# Designing a nanobody against a DUF7352 domain-containing protein

Target, a DUF7352 domain-containing protein: MSKILKHYIMPSADVQHIEVPIGSQLISVIEQRDCIVVYALVDDPDREKEKVPVMCVGTGWDIKVPDDHYILRLIGTVKVGELVWHVLELQDINELPF

Starting nanobody: QVQLVESGGGSVQAGGSLRLSCAASGYTSSIIAMGWFRQAPGKEREGVAALLNNGRVLYYADSVKGRFTVSLDNAKNTVYLQMNSLKPEDTALYYCAALGLVETGLGLVRLEIYWGQGTQVTVSA

Here is the predicted structure of the unmutated complex.
Amino acid sequence: MSKILKHYIMPSADVQHIEVPIGSQLISVIEQRDCIVVYALVDDPDREKEKVPVMCVGTGWDIKVPDDHYILRLIGTVKVGELVWHVLELQDINELPF
Amino acid sequence: QVQLVESGGGSVQAGGSLRLSCAASGYTSSIIAMGWFRQAPGKEREGVAALLNNGRVLYYADSVKGRFTVSLDNAKNTVYLQMNSLKPEDTALYYCAALGLVETGLGLVRLEIYWGQGTQVTVSA
Repeated sequence: MSKILKHYIMPSADVQHIEVPIGSQLISVIEQRDCIVVYALVDDPDREKEKVPVMCVGTGWDIKVPDDHYILRLIGTVKVGELVWHVLELQDINELPF
Repeated sequence: QVQLVESGGGSVQAGGSLRLSCAASGYTSSIIAMGWFRQAPGKEREGVAALLNNGRVLYYADSVKGRFTVSLDNAKNTVYLQMNSLKPEDTALYYCAALGLVETGLGLVRLEIYWGQGTQVTVSA
């Protein structure tokens, strides 16, 4: 039974991890009560969790992606107050199925 | 959908060189990596060389290091394999592969591998 669950993240120049059951996908990001919320589609909430690397960066920041990571996609952009944040999903290049 | 078309295979004598090309078409903006695999008769398919769409090489198989070079022309969506100092054991069907991030709707994505049909490389002693 699929569910959509929320995860809070913070702006940071460093890689953060969102813990989700294996097979879950990050699908959107919004502002909620001055917080940055990332939503995940979860097929099986009881499944063992994996860590999904993300970055939450501000407009105009230098983005320093670690050598073992690749920017996979933009999950979304949100405004919190007067500041704009961009949530990027990363991929550990050692975990590519290639 | 991504389509891959290989070219440049053929027959050469040991010590010779070949350059393989693989042009991608279709949803090429989804491609995050491209590379080359090969399969000799009676053996399992093995990775030869691959790189990210930003040009960073992911790997070379140990058996080809120093002899093969993978490169990418992003403007043409084309990956190349320069094969130098060829040996009879390099004889195989060479496949182009692309790793794409495919949107399945509603914010969902998956990684998918696309394969070319292969191009034969034959190296005679």

The site combined target strand residues, including Q25, L41, Y70, L72 and R73, with loop residue D67, helical I93 and the C-terminal tail of L96, P97 and F98. The nanobody's CDR1 and CDR2 met Y70, CDR3 lay against the strands, and all three loops joined framework residue F37 around target F98.

All structures and effects on binding here were computed, each verdict resting on a prediction model's assessment of the interface rather than on measurement. Numbering is sequential along each chain, not by an antibody scheme. Substitutions were always in the nanobody, and each mutant was built on and compared with the baseline, the best design so far.

## The strand face and the Y70 patch

The first mutant combined A to V at position 33, N to K at position 53 and V to A at position 109, and it ranked worse. V33 still lay against target F98, but K53 lost the asparagine's hydrogen bond to target Y70. A109 kept its backbone hydrogen bond to target Q25, which needs no particular side chain, while giving up valine's packing on R73. Either loss could have mattered.

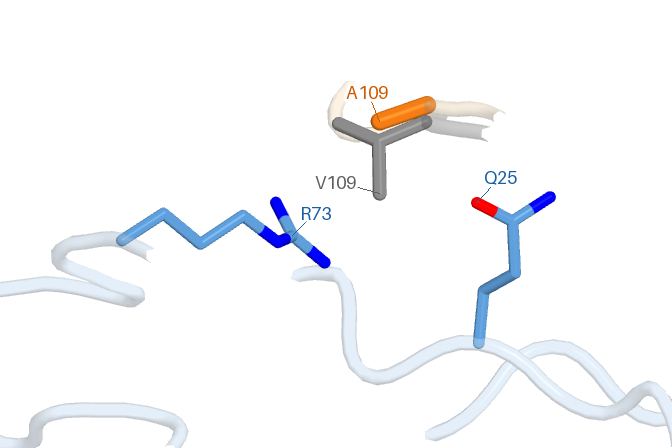
V to A at position 109 beside target Q25 and R73, with the old side chain gray, the new one orange and target residues blue. The close-ups each come from a single predicted structure, whose polar contacts are dashed; some don't hold up in repeat predictions, and the text doesn't count them.

With I to H at position 32 and L to M at positions 108 and 111, the design also ranked worse. H32 hydrogen-bonded to target Y70 and reached L72, but the nanobody's N53 lost its own bond to Y70. M111 preserved the contact with target P97, whereas M108 retained target L41 and let go of Q25. The new hydrogen bond thus looked more like an exchange than a gain.

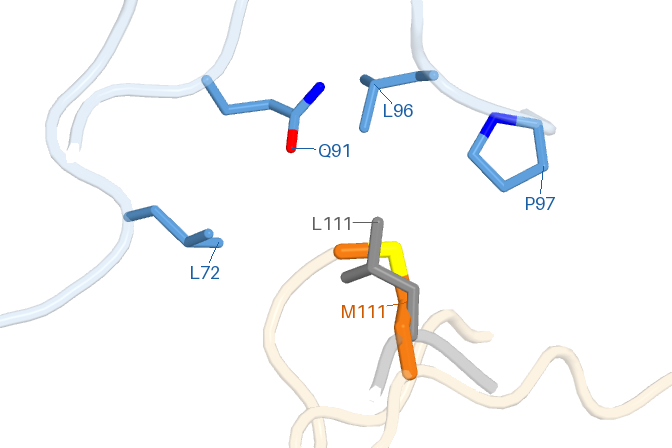
L to M at position 111, with target L72, Q91, L96 and P97.

A to M at position 50, L to A at position 101 and L to D at position 108 ranked far worse, with no reliable binding mode predicted. The original residues had packed against target F98, L72 and R73, and Q25 and L41, respectively. Crowding F98, shortening a leucine and placing a charge by L41 were all plausible costs.

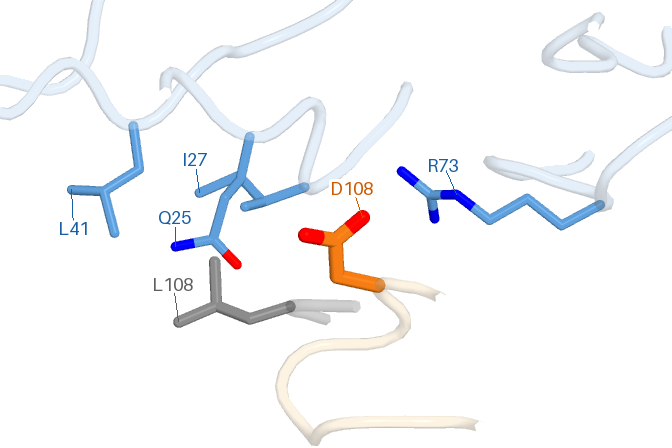
L to D at position 108, with target Q25, I27, L41 and R73.

Next came A to I at position 33, R to K at position 56 and G to N at position 107, which ranked far worse. The model could not place this mutant with confidence. A33 had sat against target F98 and G107 had skimmed L26, I27 and R73, so larger side chains may have lacked room. Lysine preserved the positive charge facing target D67.

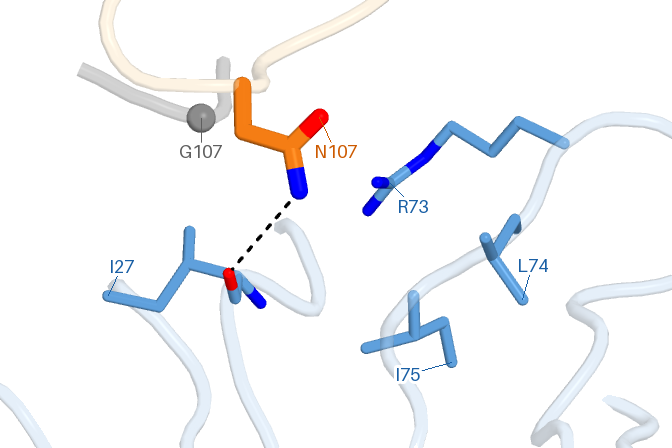
G to N at position 107, with target I27, R73, L74 and I75.

## CDR2 and the acidic loop

The CDR2 substitutions L to T at position 52, N to Y at position 54 and R to Y at position 56 ranked far worse and left the docking uncertain. Threonine offered less nonpolar surface where L52 had covered target Y70, and tyrosine removed the charge beside target D67. N54 had made no lasting contact.

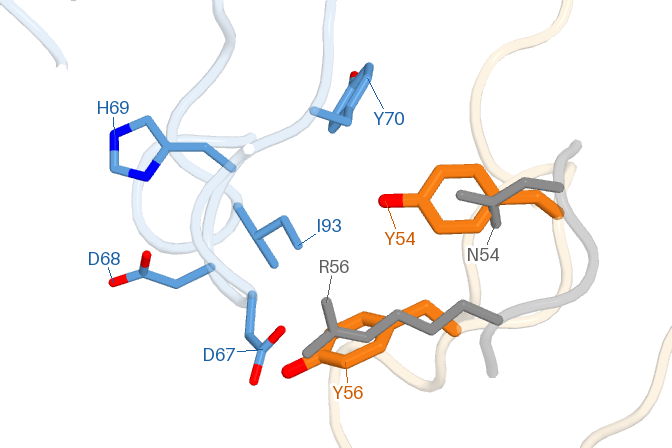
R to Y at position 56 and N to Y at position 54, with target D67, D68, Y70 and I93.

A mutant carrying N to W at position 53, L to T at position 58, Y to F at position 59 and V to Y at position 109 ranked far worse. W53 only grazed target Y70, T58 lost leucine's packing on I93 and L96, and F59 lacked the hydroxyl to hydrogen-bond with the backbone of target F98. Y109 gained contact with target L72 and a hydrogen bond to E89, apparently too little to compensate.

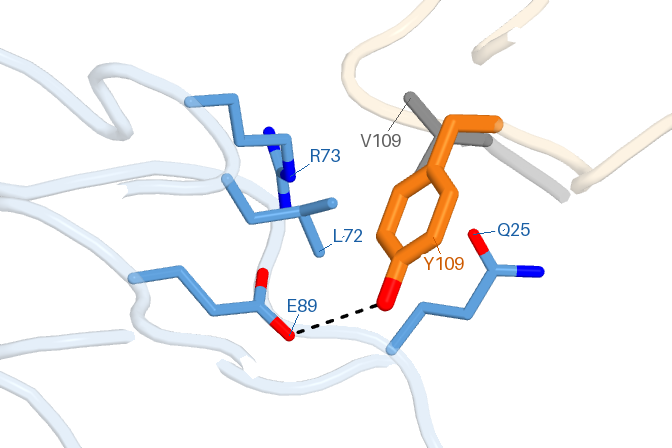
V to Y at position 109, with target Q25, L72, R73 and E89.

Pairing R to K at position 56 with Y to R at position 59 ranked better, and both substitutions entered the baseline. K56 traded arginine's hydrogen bond to the backbone of target D67 for a salt bridge with that residue, and also reached I93. R59 preserved tyrosine's packing and hydrogen bond at target F98. Since F98 ends the chain, its carboxylate may suit a positive neighbor, although neither substitution was tested alone.

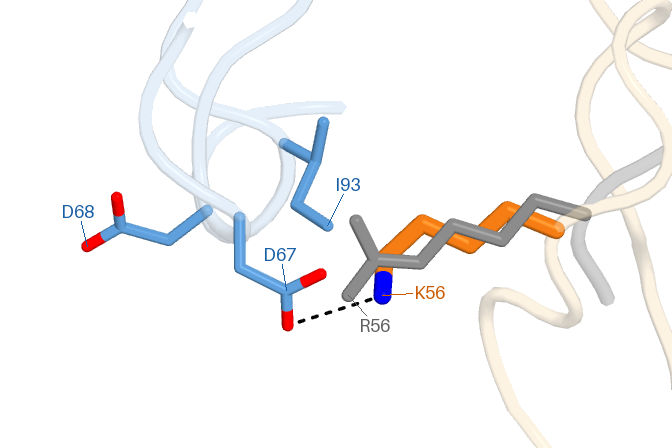
R to K at position 56, with target D67, D68 and I93.

## CDR3 and its neighbors

L to T at position 52 with V to Q at position 109 ranked far worse, yielding no dependable complex. Both replaced nonpolar side chains that had rested on the target, at Y70 and R73 respectively. T52 had now appeared in two such mutants, which cast suspicion on it without isolating it.

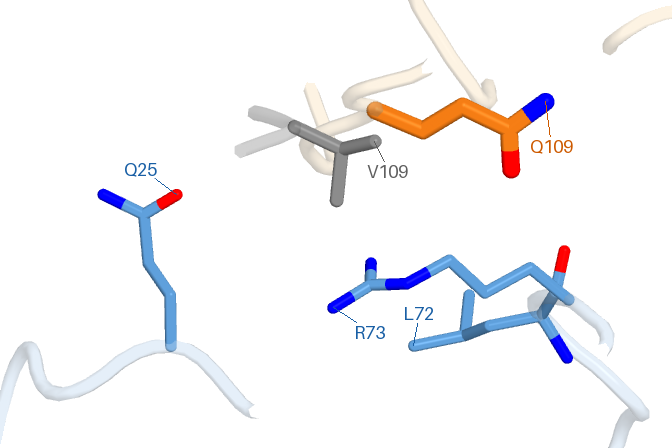
V to Q at position 109, with target Q25, L72 and R73.

The CDR3 set of A to F at position 97, L to V at position 101 and G to I at position 107 also ranked far worse. No trustworthy pose emerged. In the baseline, the nanobody's A97 adjoined target F98 and G107 made a backbone hydrogen bond to R73, close approaches that bulk might disrupt. Valine also had less reach toward target L72 and R73.

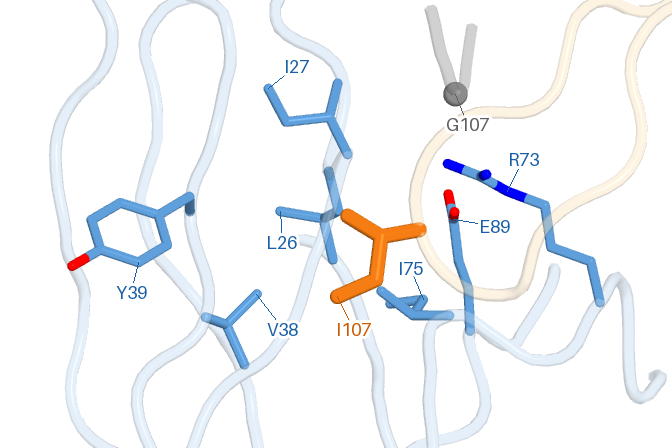
G to I at position 107, overlaid on the baseline pose near target L26, I27, R73 and I75.

Combining L to W at position 58, A to L at position 98 and T in place of both L at position 108 and V at position 109 ranked far worse, again without a credible pose. The first two added volume near the target's tail, where L58 had met I93 and L96. The threonines made the segment facing target Q25, L41 and R73 more polar.

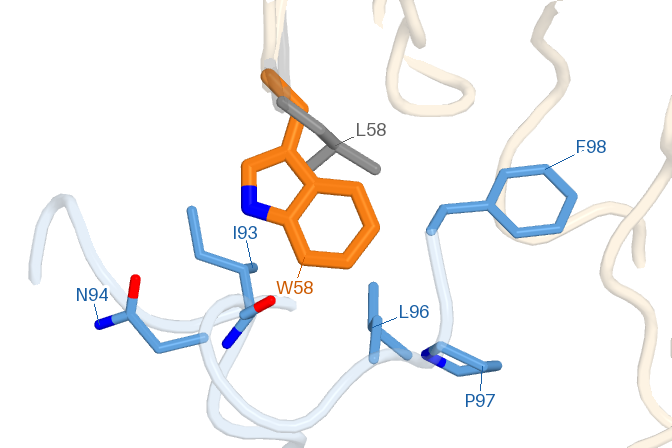
L to W at position 58, overlaid on the baseline pose near target I93, L96, P97 and F98.

M to F at position 34, L to W at position 52, L to I at position 99 and V to G at position 109 together ranked far worse. The predicted placement was unreliable, so the cause remained open. L52 had fitted against target Y70, L99 against the tail and V109 against R73, while M34 had hardly reached F98.

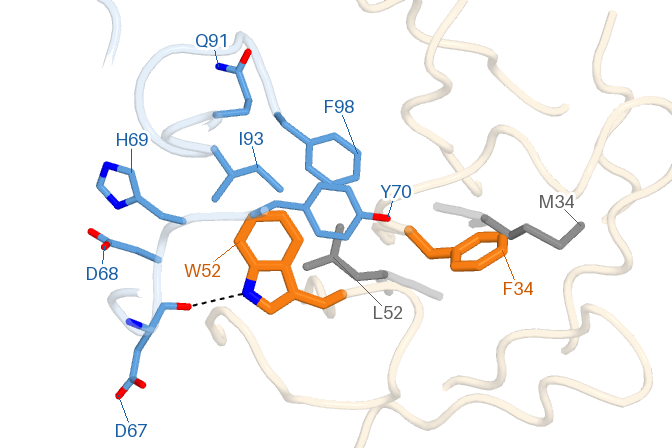
L to W at position 52 and M to F at position 34, with target Y70, I93 and F98.

## CDR1 and the target's tail

I to F at position 32, A to V at position 33 and N to D at position 53 left the ranking about level, and the baseline stayed. F32 extended beyond target Y70 to L72 and L96, V33 stayed on F98, and D53 kept the hydrogen bond to Y70. Possibly offsetting the wider packing, the nanobody's L99 lost target P97 and G107 lost its bond to R73.

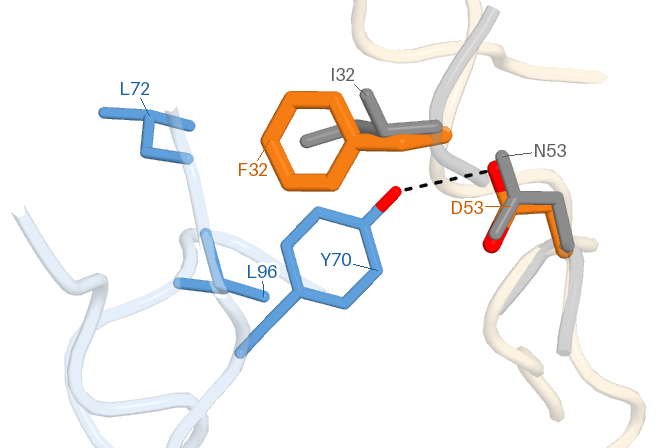
I to F at position 32 and N to D at position 53, with target Y70, L72 and L96.

Reverting R to Y at position 59 alongside L to K at position 111 ranked about the same and was not kept. Y59 engaged target F98 as arginine had, suggesting that a positive charge was not essential there. K111 turned a marginal contact into a hydrogen bond to target Q91 and packing on P97, but the nanobody's L99 lost target L96 and I113 lost P97.

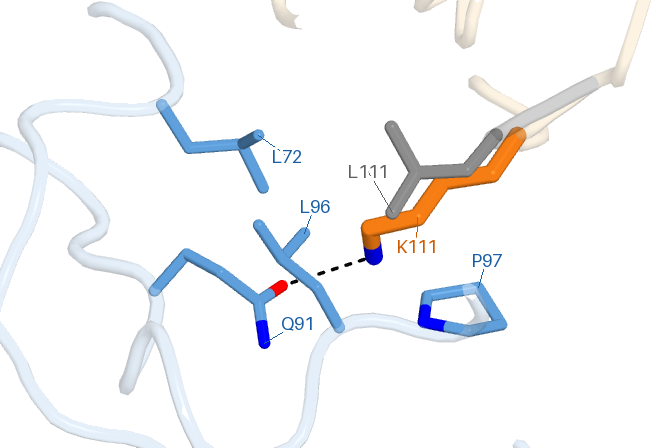
L to K at position 111, with target L72, Q91, L96 and P97.

The mutant with I to F at position 32, L to I at position 58, L to K at position 111 and I to L at position 113 ranked better and became the baseline. F32 again spread its ring across target Y70, L72 and L96, and K111 bonded to Q91. I58 retained only target I93, and L113 only P97. Because F32 and K111 had each appeared in a level mutant, the gain could be assigned only to the combination.

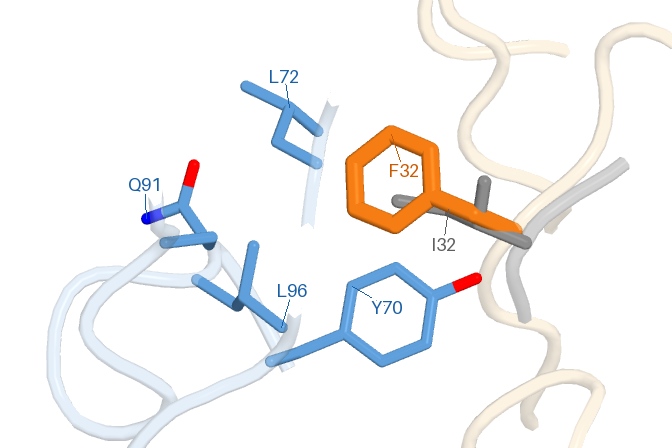
I to F at position 32, with target Y70, L72, Q91 and L96.

Adding A to V at position 33, E to D at position 103 and T to L at position 104 ranked better still, and all three were carried forward. V33 touched target L96 as well as F98, while the nanobody's L113 shifted from P97 to F98 and L108 lost target L41. Positions 103 and 104 made no persistent contact before or after. Valine was the visible candidate, though it had not reached L96 in earlier backgrounds and indirect loop effects remained possible.

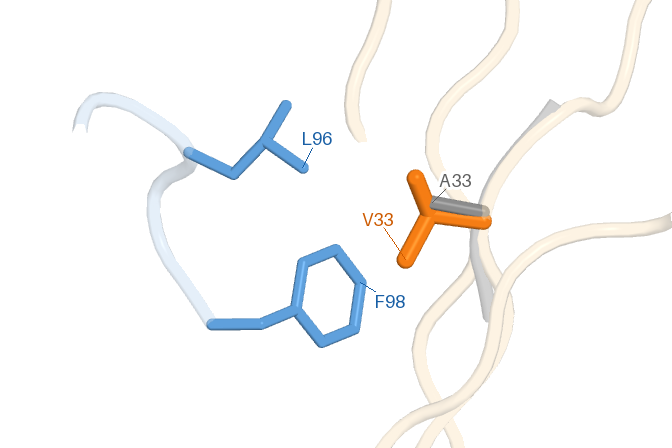
A to V at position 33, with target L96 and F98.

R to S at position 59, A to G at position 97 and G to Q at position 107 ranked worse. The shortened S59 and G97 scarcely reached target F98, and the hydrogen bond from position 59 disappeared. Q107 preserved the backbone bond to target R73, showing that glycine was not required for it. Looser enclosure of F98 was the likelier cost.

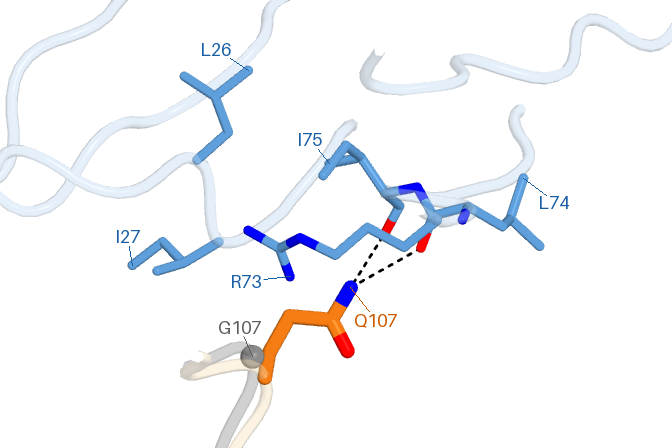
G to Q at position 107, with target L26, I27, R73 and I75.

The pair N to A at position 53 and L to D at position 113 ranked far worse, with no convincing complex modelled. Alanine could not supply the side-chain hydrogen bond to target Y70, and aspartate put a negative charge where leucine had packed against the terminal F98.

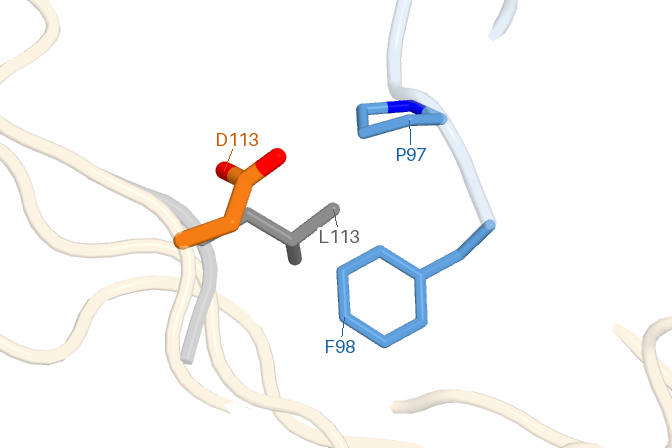
L to D at position 113, overlaid on the baseline pose near target P97 and F98.

Changing F to Y at position 32 and V to A at position 33 ranked worse. Y32 kept target Y70 and L72, and A33 kept F98, but both lost L96. The nanobody's L113 also came away from target F98. This supported a role for nonpolar CDR1 contact with L96, without separating the two substitutions.

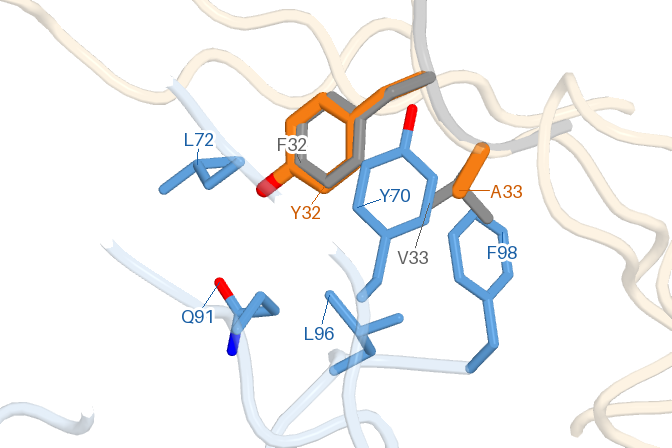
F to Y at position 32 and V to A at position 33, with target Y70, L72, L96 and F98.

G to L at position 35 with V to D at position 109 ranked far worse. D109 gained a salt bridge with target R73 and a further hydrogen bond to Q25. L35, like glycine, only brushed target F98, yet the nanobody's V33 and A97 lost F98 and its F32 lost L96. The added bulk may have disturbed the pocket, and aspartate may have paid a price for shedding water.

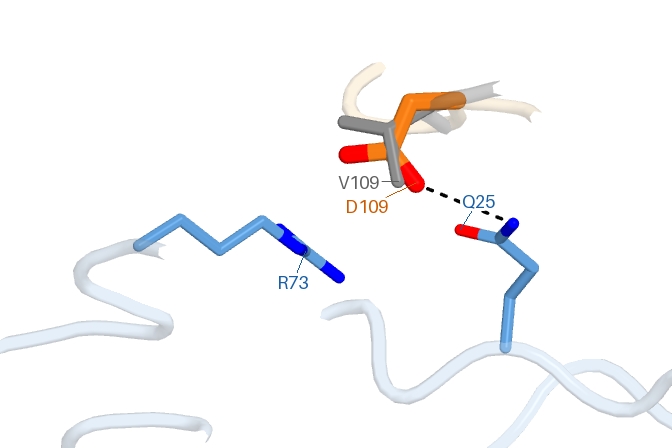
V to D at position 109, with target Q25 and R73.

## The whole interface

The best design was the baseline completed by V33, D103 and L104, which also carried F32, K56, I58, R59, K111 and L113. It ranked far better than the start, with a confidently predicted interface.

Final nanobody: QVQLVESGGGSVQAGGSLRLSCAASGYTSSIFVMGWFRQAPGKEREGVAALLNNGKVIRYADSVKGRFTVSLDNAKNTVYLQMNSLKPEDTALYYCAALGLVDLGLGLVRKELYWGQGTQVTVSA

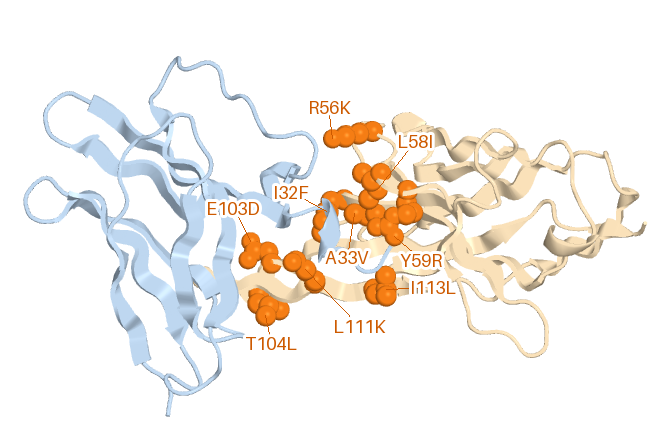
The final complex, with the target pale blue, the nanobody pale orange and side chains that differ from the start as orange spheres.

The predictions favored a snug, mostly nonpolar pocket for target F98, lined by the nanobody's V33, F37, A50, A97, L99 and L113, with arginine or tyrosine at position 59 bonding to the target backbone. Around target Y70, they favored phenylalanine at position 32, leucine at 52 and a small hydrogen-bonding side chain at 53. Nonpolar L101, L108 and V109 suited the strand face, where the backbone at 107 and 109 supplied hydrogen bonds. Lysines at 56 and 111 suited target D67 and Q91.

Since substitutions always came in groups, the warnings were inferences. The predictions disfavored bulky residues at 35, 50 or 97, trimming the side chains around target F98, losing the hydrogen bond from 53, and polar or acidic replacements at 52, 108, 109 or 113.